# Designing a minibinder against POP5

The target is ribonuclease P/MRP protein subunit POP5 from Wallemia mellicola.

Target sequence: MVRFKNRWIIAEIIFPDSPPFEDSPNTEKRLDGKQILQSIRRNIAHNFGDHGAGSVANSLSLKYHSAITRLCIFRIAREYKDMLHAALTLTTSLSEYDVCIRVLHVSGTIRKVQEAAIRYNREAILNTSSDTQEEDLDTSKNDIMAIEN

Starting binder: LSIIRELEKIIKELEKEFKKIKRKLRKASDKRDKKETRRLLERLIKVFLRYFKRADKLFRRNRKRRGGQKDPLREEFQFKRQFRRYLKKVVEKL

Folding the sequences together gives this model.
């Protein structure tokens, strides 16, 4: 029996017009997980045509997104990993917002992606001047560990 | 100044490789060869990722030095727009 093979991609959404170290810039954007996923699907179809759109239609899911850190965790079928990686890298807009997306980590296992995502979120949260840092760190860890296959 | 010239070099090398793939994609599309078109698209994606890794190293190095540049995220954004525009030209004929 052939096993399904997936890849997990951690990416960070960055708003190039926002000053660094402001707690508000990420949360002020009206950009939720549904909009992100829809925009990425659209961008894949636009960049790679019907070939790209058909390849990712049923295998791409957004498993985690934080409005505080703008960290995203995607799951994709292994054979389309490179296409998703390129599409994320090439993305310059999500919804109405100019963005840069940086791919931070690619893993074959959910455990390794959770470990890396907690580290990335911790770094991002500690670099803010928010009074709620400790609560945000706890929420980050709990939400990431709750991700299911 | 130095990082801008290095980025321009990466773009020139990428354009040269994309031109070769574009020619082959046109031939495969004219023959309606779906297998070859898929293979060439996969090759194009791998080539892009290779060159972008080089560009990303330069962006990371530039952020550390802060030499002459006040908004390194805006430069990264503009660089990605250039790559996106060029990729669309190559794929548009598929």
């Amino acid at each position: 029996m052939v096993r399904f093979k997936n890849r997990w991609i951690i990416a960070e959404i960055i708003f190039p017009d926002s000053p660094p170290f402001e707690d508000s810039p990420n949360t002020e954007k009206r950009l939720d997980g549904k909009q992100i996923l829809q925009s990425i699907r659209r961008n894949i179809a636009h960049n790679f045509g019907d070939h790209g759109a058909g390849s990712v239609a049923n295998s791409l899911s957004l498993k985690y997104h934080s409005a505080i850190t703008r960290l995203c965790i995607f799951r994709i079928a292994r054979e389309y990993k490179d296409m998703l990686h390129a599409a994320l890298t090439l993305t310059t807009s999500l919804s109405e917002y100019d963005v840069c997306i940086r791919v931070l980590h690619v893993s074959g296992t959910i455990r390794k992606v959770q470990e890396a995502a907690i580290r990335y979120n911790r770094e991002a949260i500690l670099n803010t001047s928010s009074d709620t840092q400790e609560e945000d760190l706890d929420t980050s860890k709990n939400d990431i560990m709750a991700i299911e296959n | 100044l130095s990082i801008i010239r290095e980025l321009e070099k990466i773009i020139k090398e990428l354009e040269k490789e994309f031109k070769k793939i574009k020619r082959k994609l046109r031939k495969a599309s004219d023959k309606r060869d779906k297998k070859e078109t898929r293979r060439l698209l996969e090759r194009l994606i791998k080539v892009f990722l290779r060159y972008f890794k080089r560009a990303d190293k330069l962006f990371r190095r530039n952020r550390k030095r802060r030499g002459g540049q006040k908004d390194p995220l805006r430069e990264e954004f503009q660089f990605k727009r250039q790559f996106r525009r060029y990729l669309k030209k190559v794929v548009e004929k598929l």

All structures and outcomes here are computed, so every change in binding is a prediction rather than a measurement.

1. I45G and L49D alter the binder's second helix, where Ile45 rests against the target's Phe48, Asp82 and Met83, and Leu49 against Asp82, His85 and Ala86. Is this variant predicted to bind better, worse or the same as the starting design? Far worse. The binder sits differently, with Gly45 only grazing the target and Asp49 hydrogen-bonding to its His85. Lost nonpolar packing is a likely cause, though neither mutation can be blamed alone.

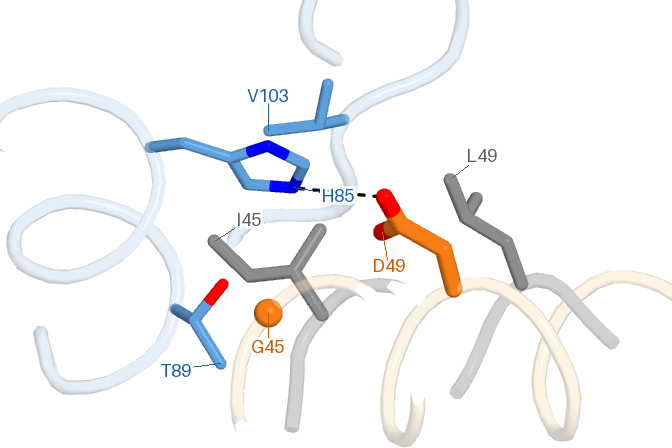
I45G and L49D with the target's His85, Thr89 and Val103; close-ups show old side chains in gray, new ones in orange and target residues in blue. Here and below, any dashes link polar atoms that lie close in one sampled model; the discussion ignores those that don't recur across predictions.

2. E76W replaces a glutamate in the binder's third helix that forms a salt bridge with Arg102, on a target strand. Does it improve predicted binding? No, it makes it much worse, and the binder can no longer be placed reliably. Tryptophan is bulky and uncharged, so it probably suits the arginine poorly.

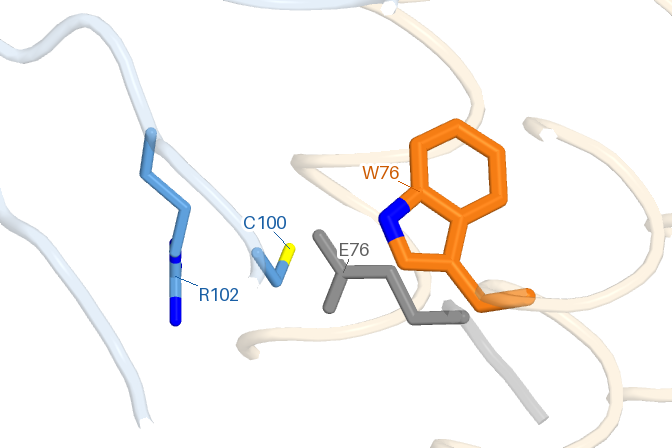
E76W with the target's Cys100 and Arg102.

3. K46A shortens a second-helix lysine that only brushes the target's Asp82. Is it a help, a hindrance or neither for predicted binding? A hindrance. Ala46 makes no lasting contact. The lysine may supply a useful attraction to the aspartate even without close packing.

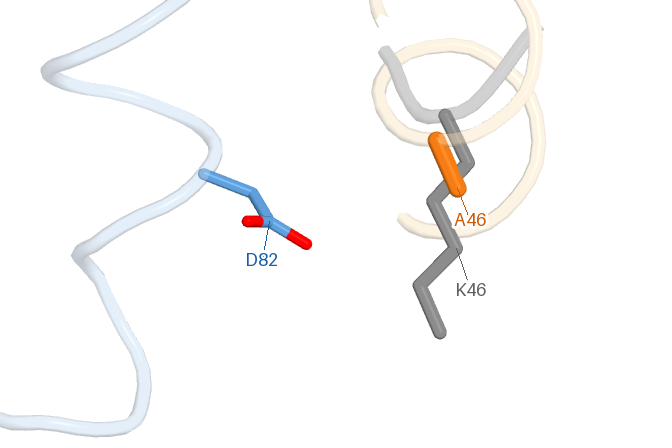
K46A with the target's Asp82.

4. F83W enlarges a third-helix ring that lightly touches the target's Leu90. Is predicted binding better, worse or the same? Worse. Trp83 touches Leu90 just as lightly, so the contacts leave the decline unexplained.

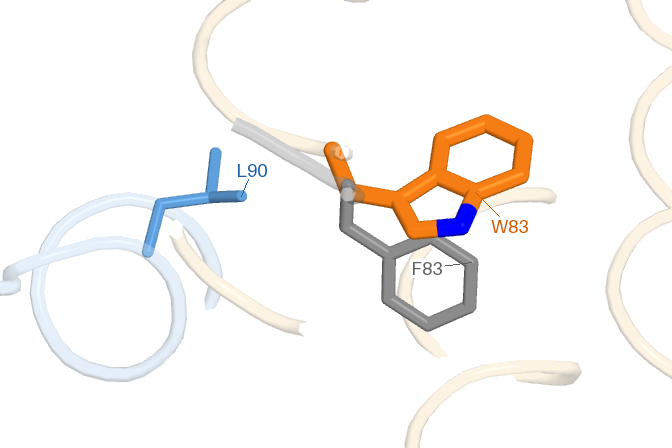
F83W with the target's Leu90.

5. L49W changes the leucine lying against the target's helical Asp82, His85 and Ala86. Is the binder expected to hold more tightly? No, far less tightly. Trp49 still meets Asp82 and Ala86, but the binder shifts. Despite some new contacts, its Arg38, Phe48 and Leu87 lose their packing on the target's His51, Thr89 and Leu90, respectively. The ring seems too large for this spot.

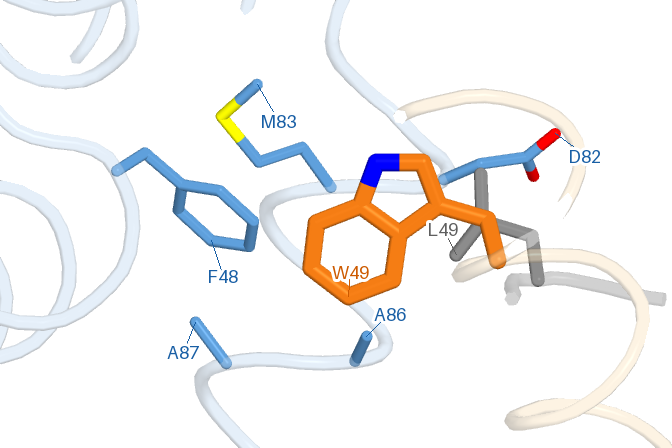
L49W with the target's Phe48, Asp82, Met83 and Ala86.

6. F48H swaps the binder's Phe48, a second-helix ring nestled against the target's Ala86, Thr89 and Leu90. What is the predicted verdict: help, hindrance or neither? A large hindrance. No dependable bound arrangement emerges. Histidine is also aromatic, but it is smaller and more polar, which likely makes it a poor partner for this mostly nonpolar patch.

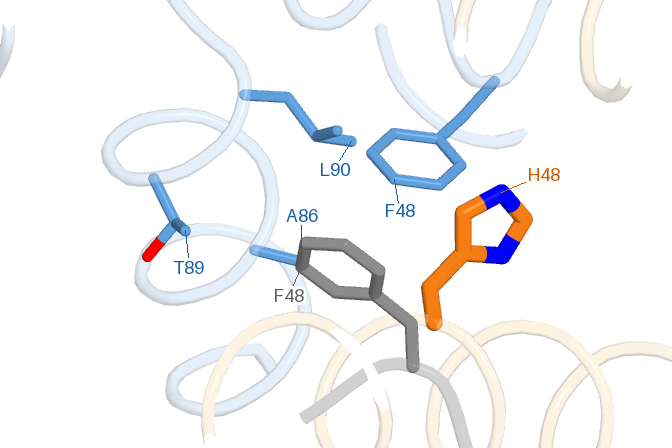
F48H with the target's Phe48, Ala86, Thr89 and Leu90.

7. L49N and R81T replace the leucine beside the target's Asp82, His85 and Ala86, and a third-helix arginine leaning on its Thr92. Is this variant predicted to be better, worse or the same? Far worse. Asn49 packs against His85 and Ala86 and hydrogen-bonds to the backbone of Asp82 and Ala86, while Thr81 hardly reaches Thr92. The new bonds may not repay the cost of burying a polar group, but either mutation could be responsible.

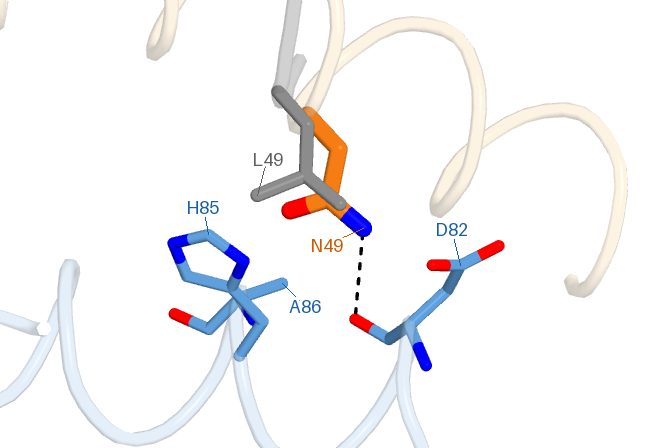
L49N with the target's Asp82, His85 and Ala86.

8. L73W and K88R both lie in the third helix. Leu73 touches the target's Ile14, and Lys88 packs against and hydrogen-bonds to its His46. Do they strengthen predicted binding? No, it stays roughly where it was, and neither is kept. Arg88 preserves the lysine's interactions, but Trp73 finds no stable contact. The binder also loses Glu76's salt bridge to the target's Arg102 and Phe77's contact with its Pro16. Why these losses cost so little is unclear.

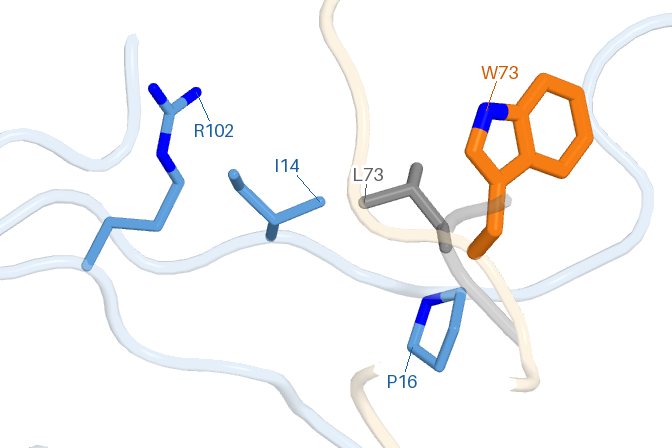
L73W with the target's Ile14, Pro16 and Arg102.

9. L73F alone changes the leucine next to the target's Ile14. Does it help predicted binding, hinder it or do neither? It helps, and this variant becomes the best design so far. Phe73 spreads across the target's Ile14, Phe15, Pro16, Asp98, Val99 and Cys100. The binder's Lys80 gains a hydrogen bond to the backbone of the target's Thr89, although Phe77 and Leu87 give up some packing. Phenylalanine apparently fills a largely nonpolar strand-and-loop surface that leucine underuses and tryptophan does not settle into.

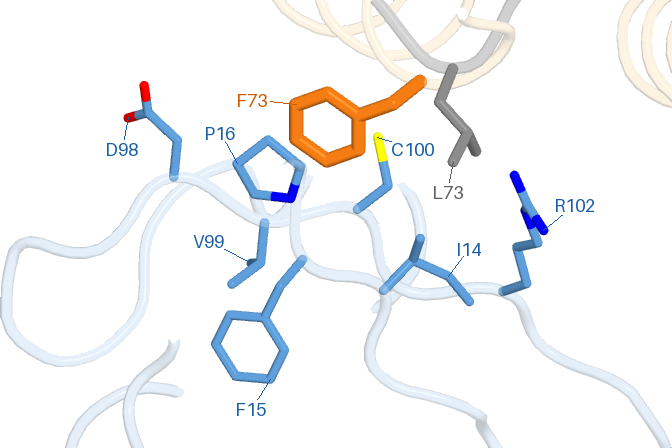
L73F with the target's Ile14, Phe15, Pro16, Asp98, Val99 and Cys100.

10. Q69E and P72I, added to the L73F design, change third-helix residues that have no persistent target contact. Is predicted binding better, worse or the same? Better, and both mutations are carried forward with L73F. Glu69 lies against the target's Phe21 and forms a salt bridge with its Arg102, while Ile72 makes no regular contact. The charge pairing may help, and removing proline may steady the helix, but their contributions cannot be separated.

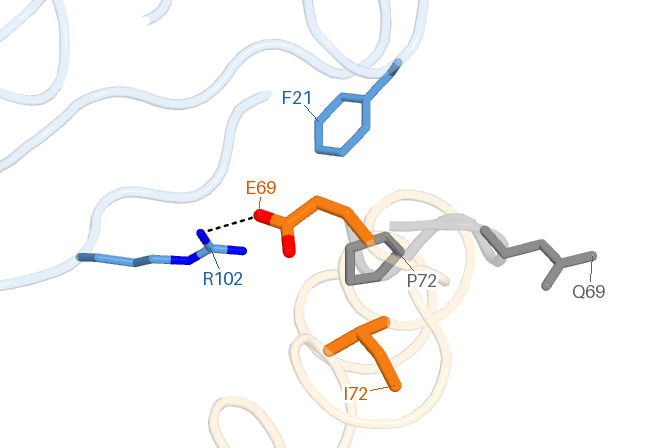
Q69E and P72I with the target's Phe21 and Arg102.

11. F52T replaces a second-helix ring resting on the target's Thr89. Is it expected to bind more tightly than the best design so far? No, much more weakly. Thr52 meets the target's Ala86 and Leu90 instead. The binder's Phe48 and Leu49 pick up new partners, but Arg38 and Leu41 leave the target's His51, and Ile45 leaves its Asp82. The large ring probably helps keep this helix seated.

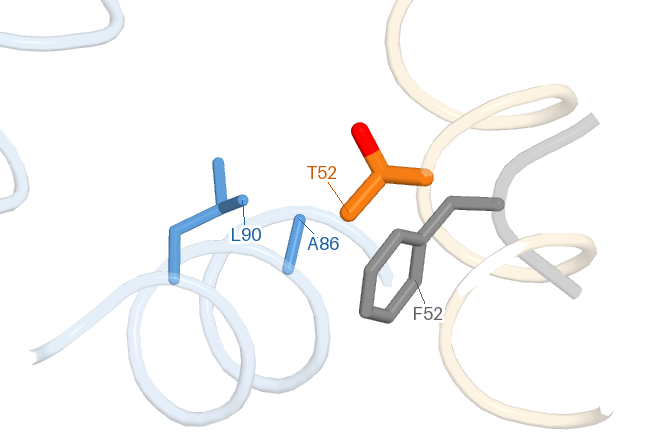
F52T with the target's Ala86 and Leu90.

12. R84E reverses the charge of a third-helix residue that hydrogen-bonds to the target's Leu90 backbone and to Thr92, against which it also packs. Is that predicted to help, hinder or do neither? Neither, really, so Arg84 stays. Glu84 moves to the target's Asn47, and the binder's Lys80 now packs against Thr92. The arginine's bonds appear dispensable, perhaps because the new contacts compensate.

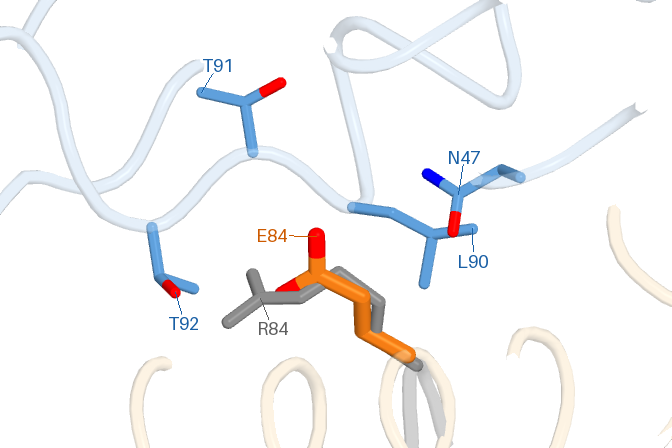
R84E with the target's Asn47, Leu90, Thr91 and Thr92.

13. L49Y and L87H replace leucines in different binder helices. Leu49 sits against the target's Asp82, His85 and Ala86, and Leu87 against its Asn47 and Phe48. Is the variant predicted to be better, worse or the same? Far worse. Tyr49 only skims Asp82, and His87 only skims Asn47. The binder's Phe52 gains contacts, but Arg38, Leu41 and Ile45 lose some. Excess bulk at 49, polarity at 87 or both could explain this.

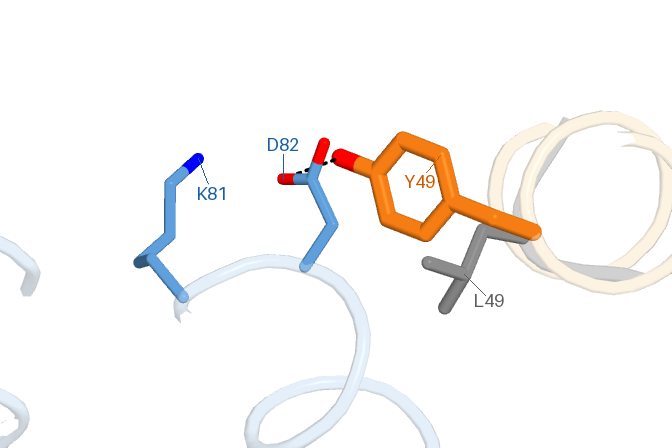
L49Y with the target's Lys81 and Asp82.

14. K70R changes a third-helix lysine that lies on Phe21 and forms a salt bridge with Glu22, both in a target loop. Does predicted binding improve? No, it is about unchanged, and Lys70 is retained. Arg70 keeps the charge but holds no consistent contact, suggesting that these loop interactions contribute little.

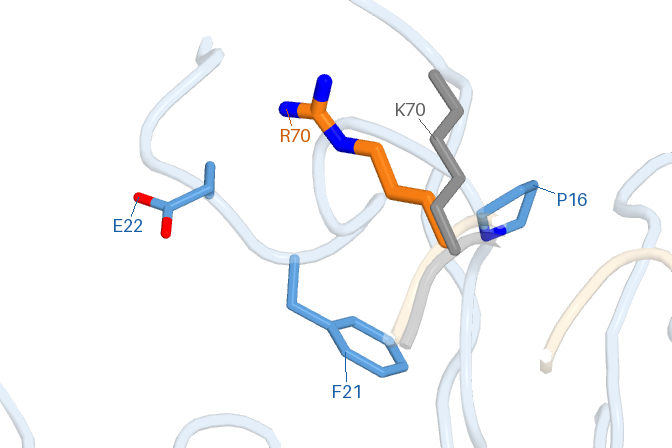
K70R with the target's Pro16, Phe21 and Glu22.

15. L87N alone replaces the leucine against the target's Asn47 and Phe48. For predicted binding, is it a help, a hindrance or neither? A large hindrance. Asn87 scarcely meets Asn47 and no longer packs on Phe48, and a new hydrogen bond from the binder's Arg38 to the target's His51 does not make up for it. As with histidine here, a polar side chain seems unable to replace leucine's nonpolar packing.

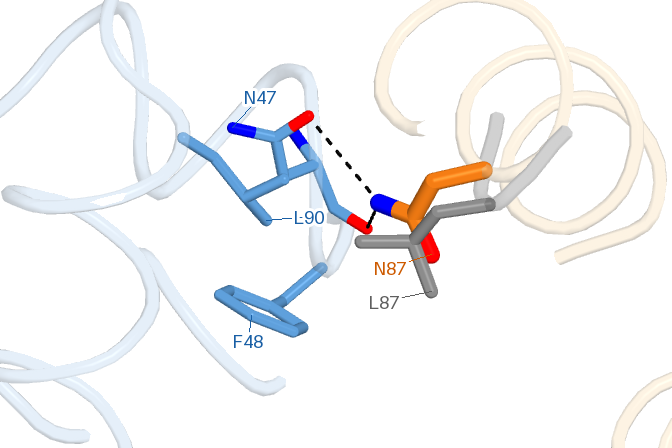
L87N with the target's Asn47, Phe48 and Leu90.

The best design overall carries Q69E, P72I and L73F. It is predicted to bind far better than the starting design, with a confidently modelled interface.

Final binder: LSIIRELEKIIKELEKEFKKIKRKLRKASDKRDKKETRRLLERLIKVFLRYFKRADKLFRRNRKRRGGEKDIFREEFQFKRQFRRYLKKVVEKL

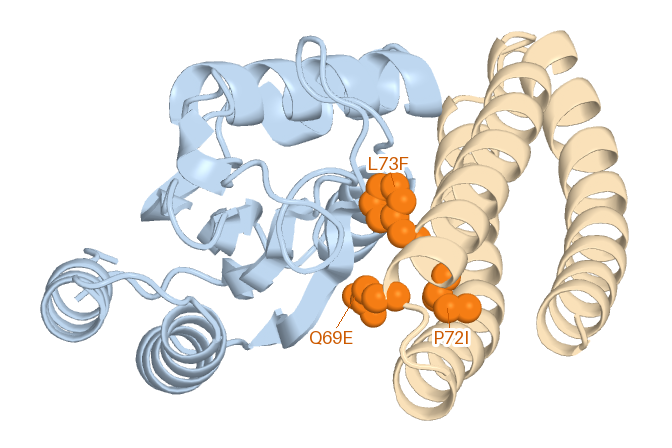
The final complex, with the target in pale blue, the binder in pale orange and side chains that differ from the start as orange spheres.

Against the target's helices, the predictions favor nonpolar side chains of well-matched size. The binder's Phe48, Leu49 and Phe52 cover the surface around the target's Ala86 and Thr89, while Leu87 meets the target's Phe48. Ile45 joins this packing, though it is never changed alone. Against the target's strands and loops, they favor phenylalanine at binder position 73, beside Ile14, Pro16 and Val99.

The predictions also favor complementary charges. The binder's Glu76 pairs with the target's Arg102, as does Glu69, whose benefit is seen only together with Ile72. The binder's Lys46 forms a salt bridge with the target's Asp82 in the final model. Binder positions 70 and 84 appear more tolerant.

The changes to avoid, by these predictions, are polar or smaller replacements at binder positions 48, 52 and 87, removal of the charges at 46 and 76, and tryptophan at 83. Every variant that replaces Leu49, whether with a polar residue or a larger ring, is predicted to bind far worse.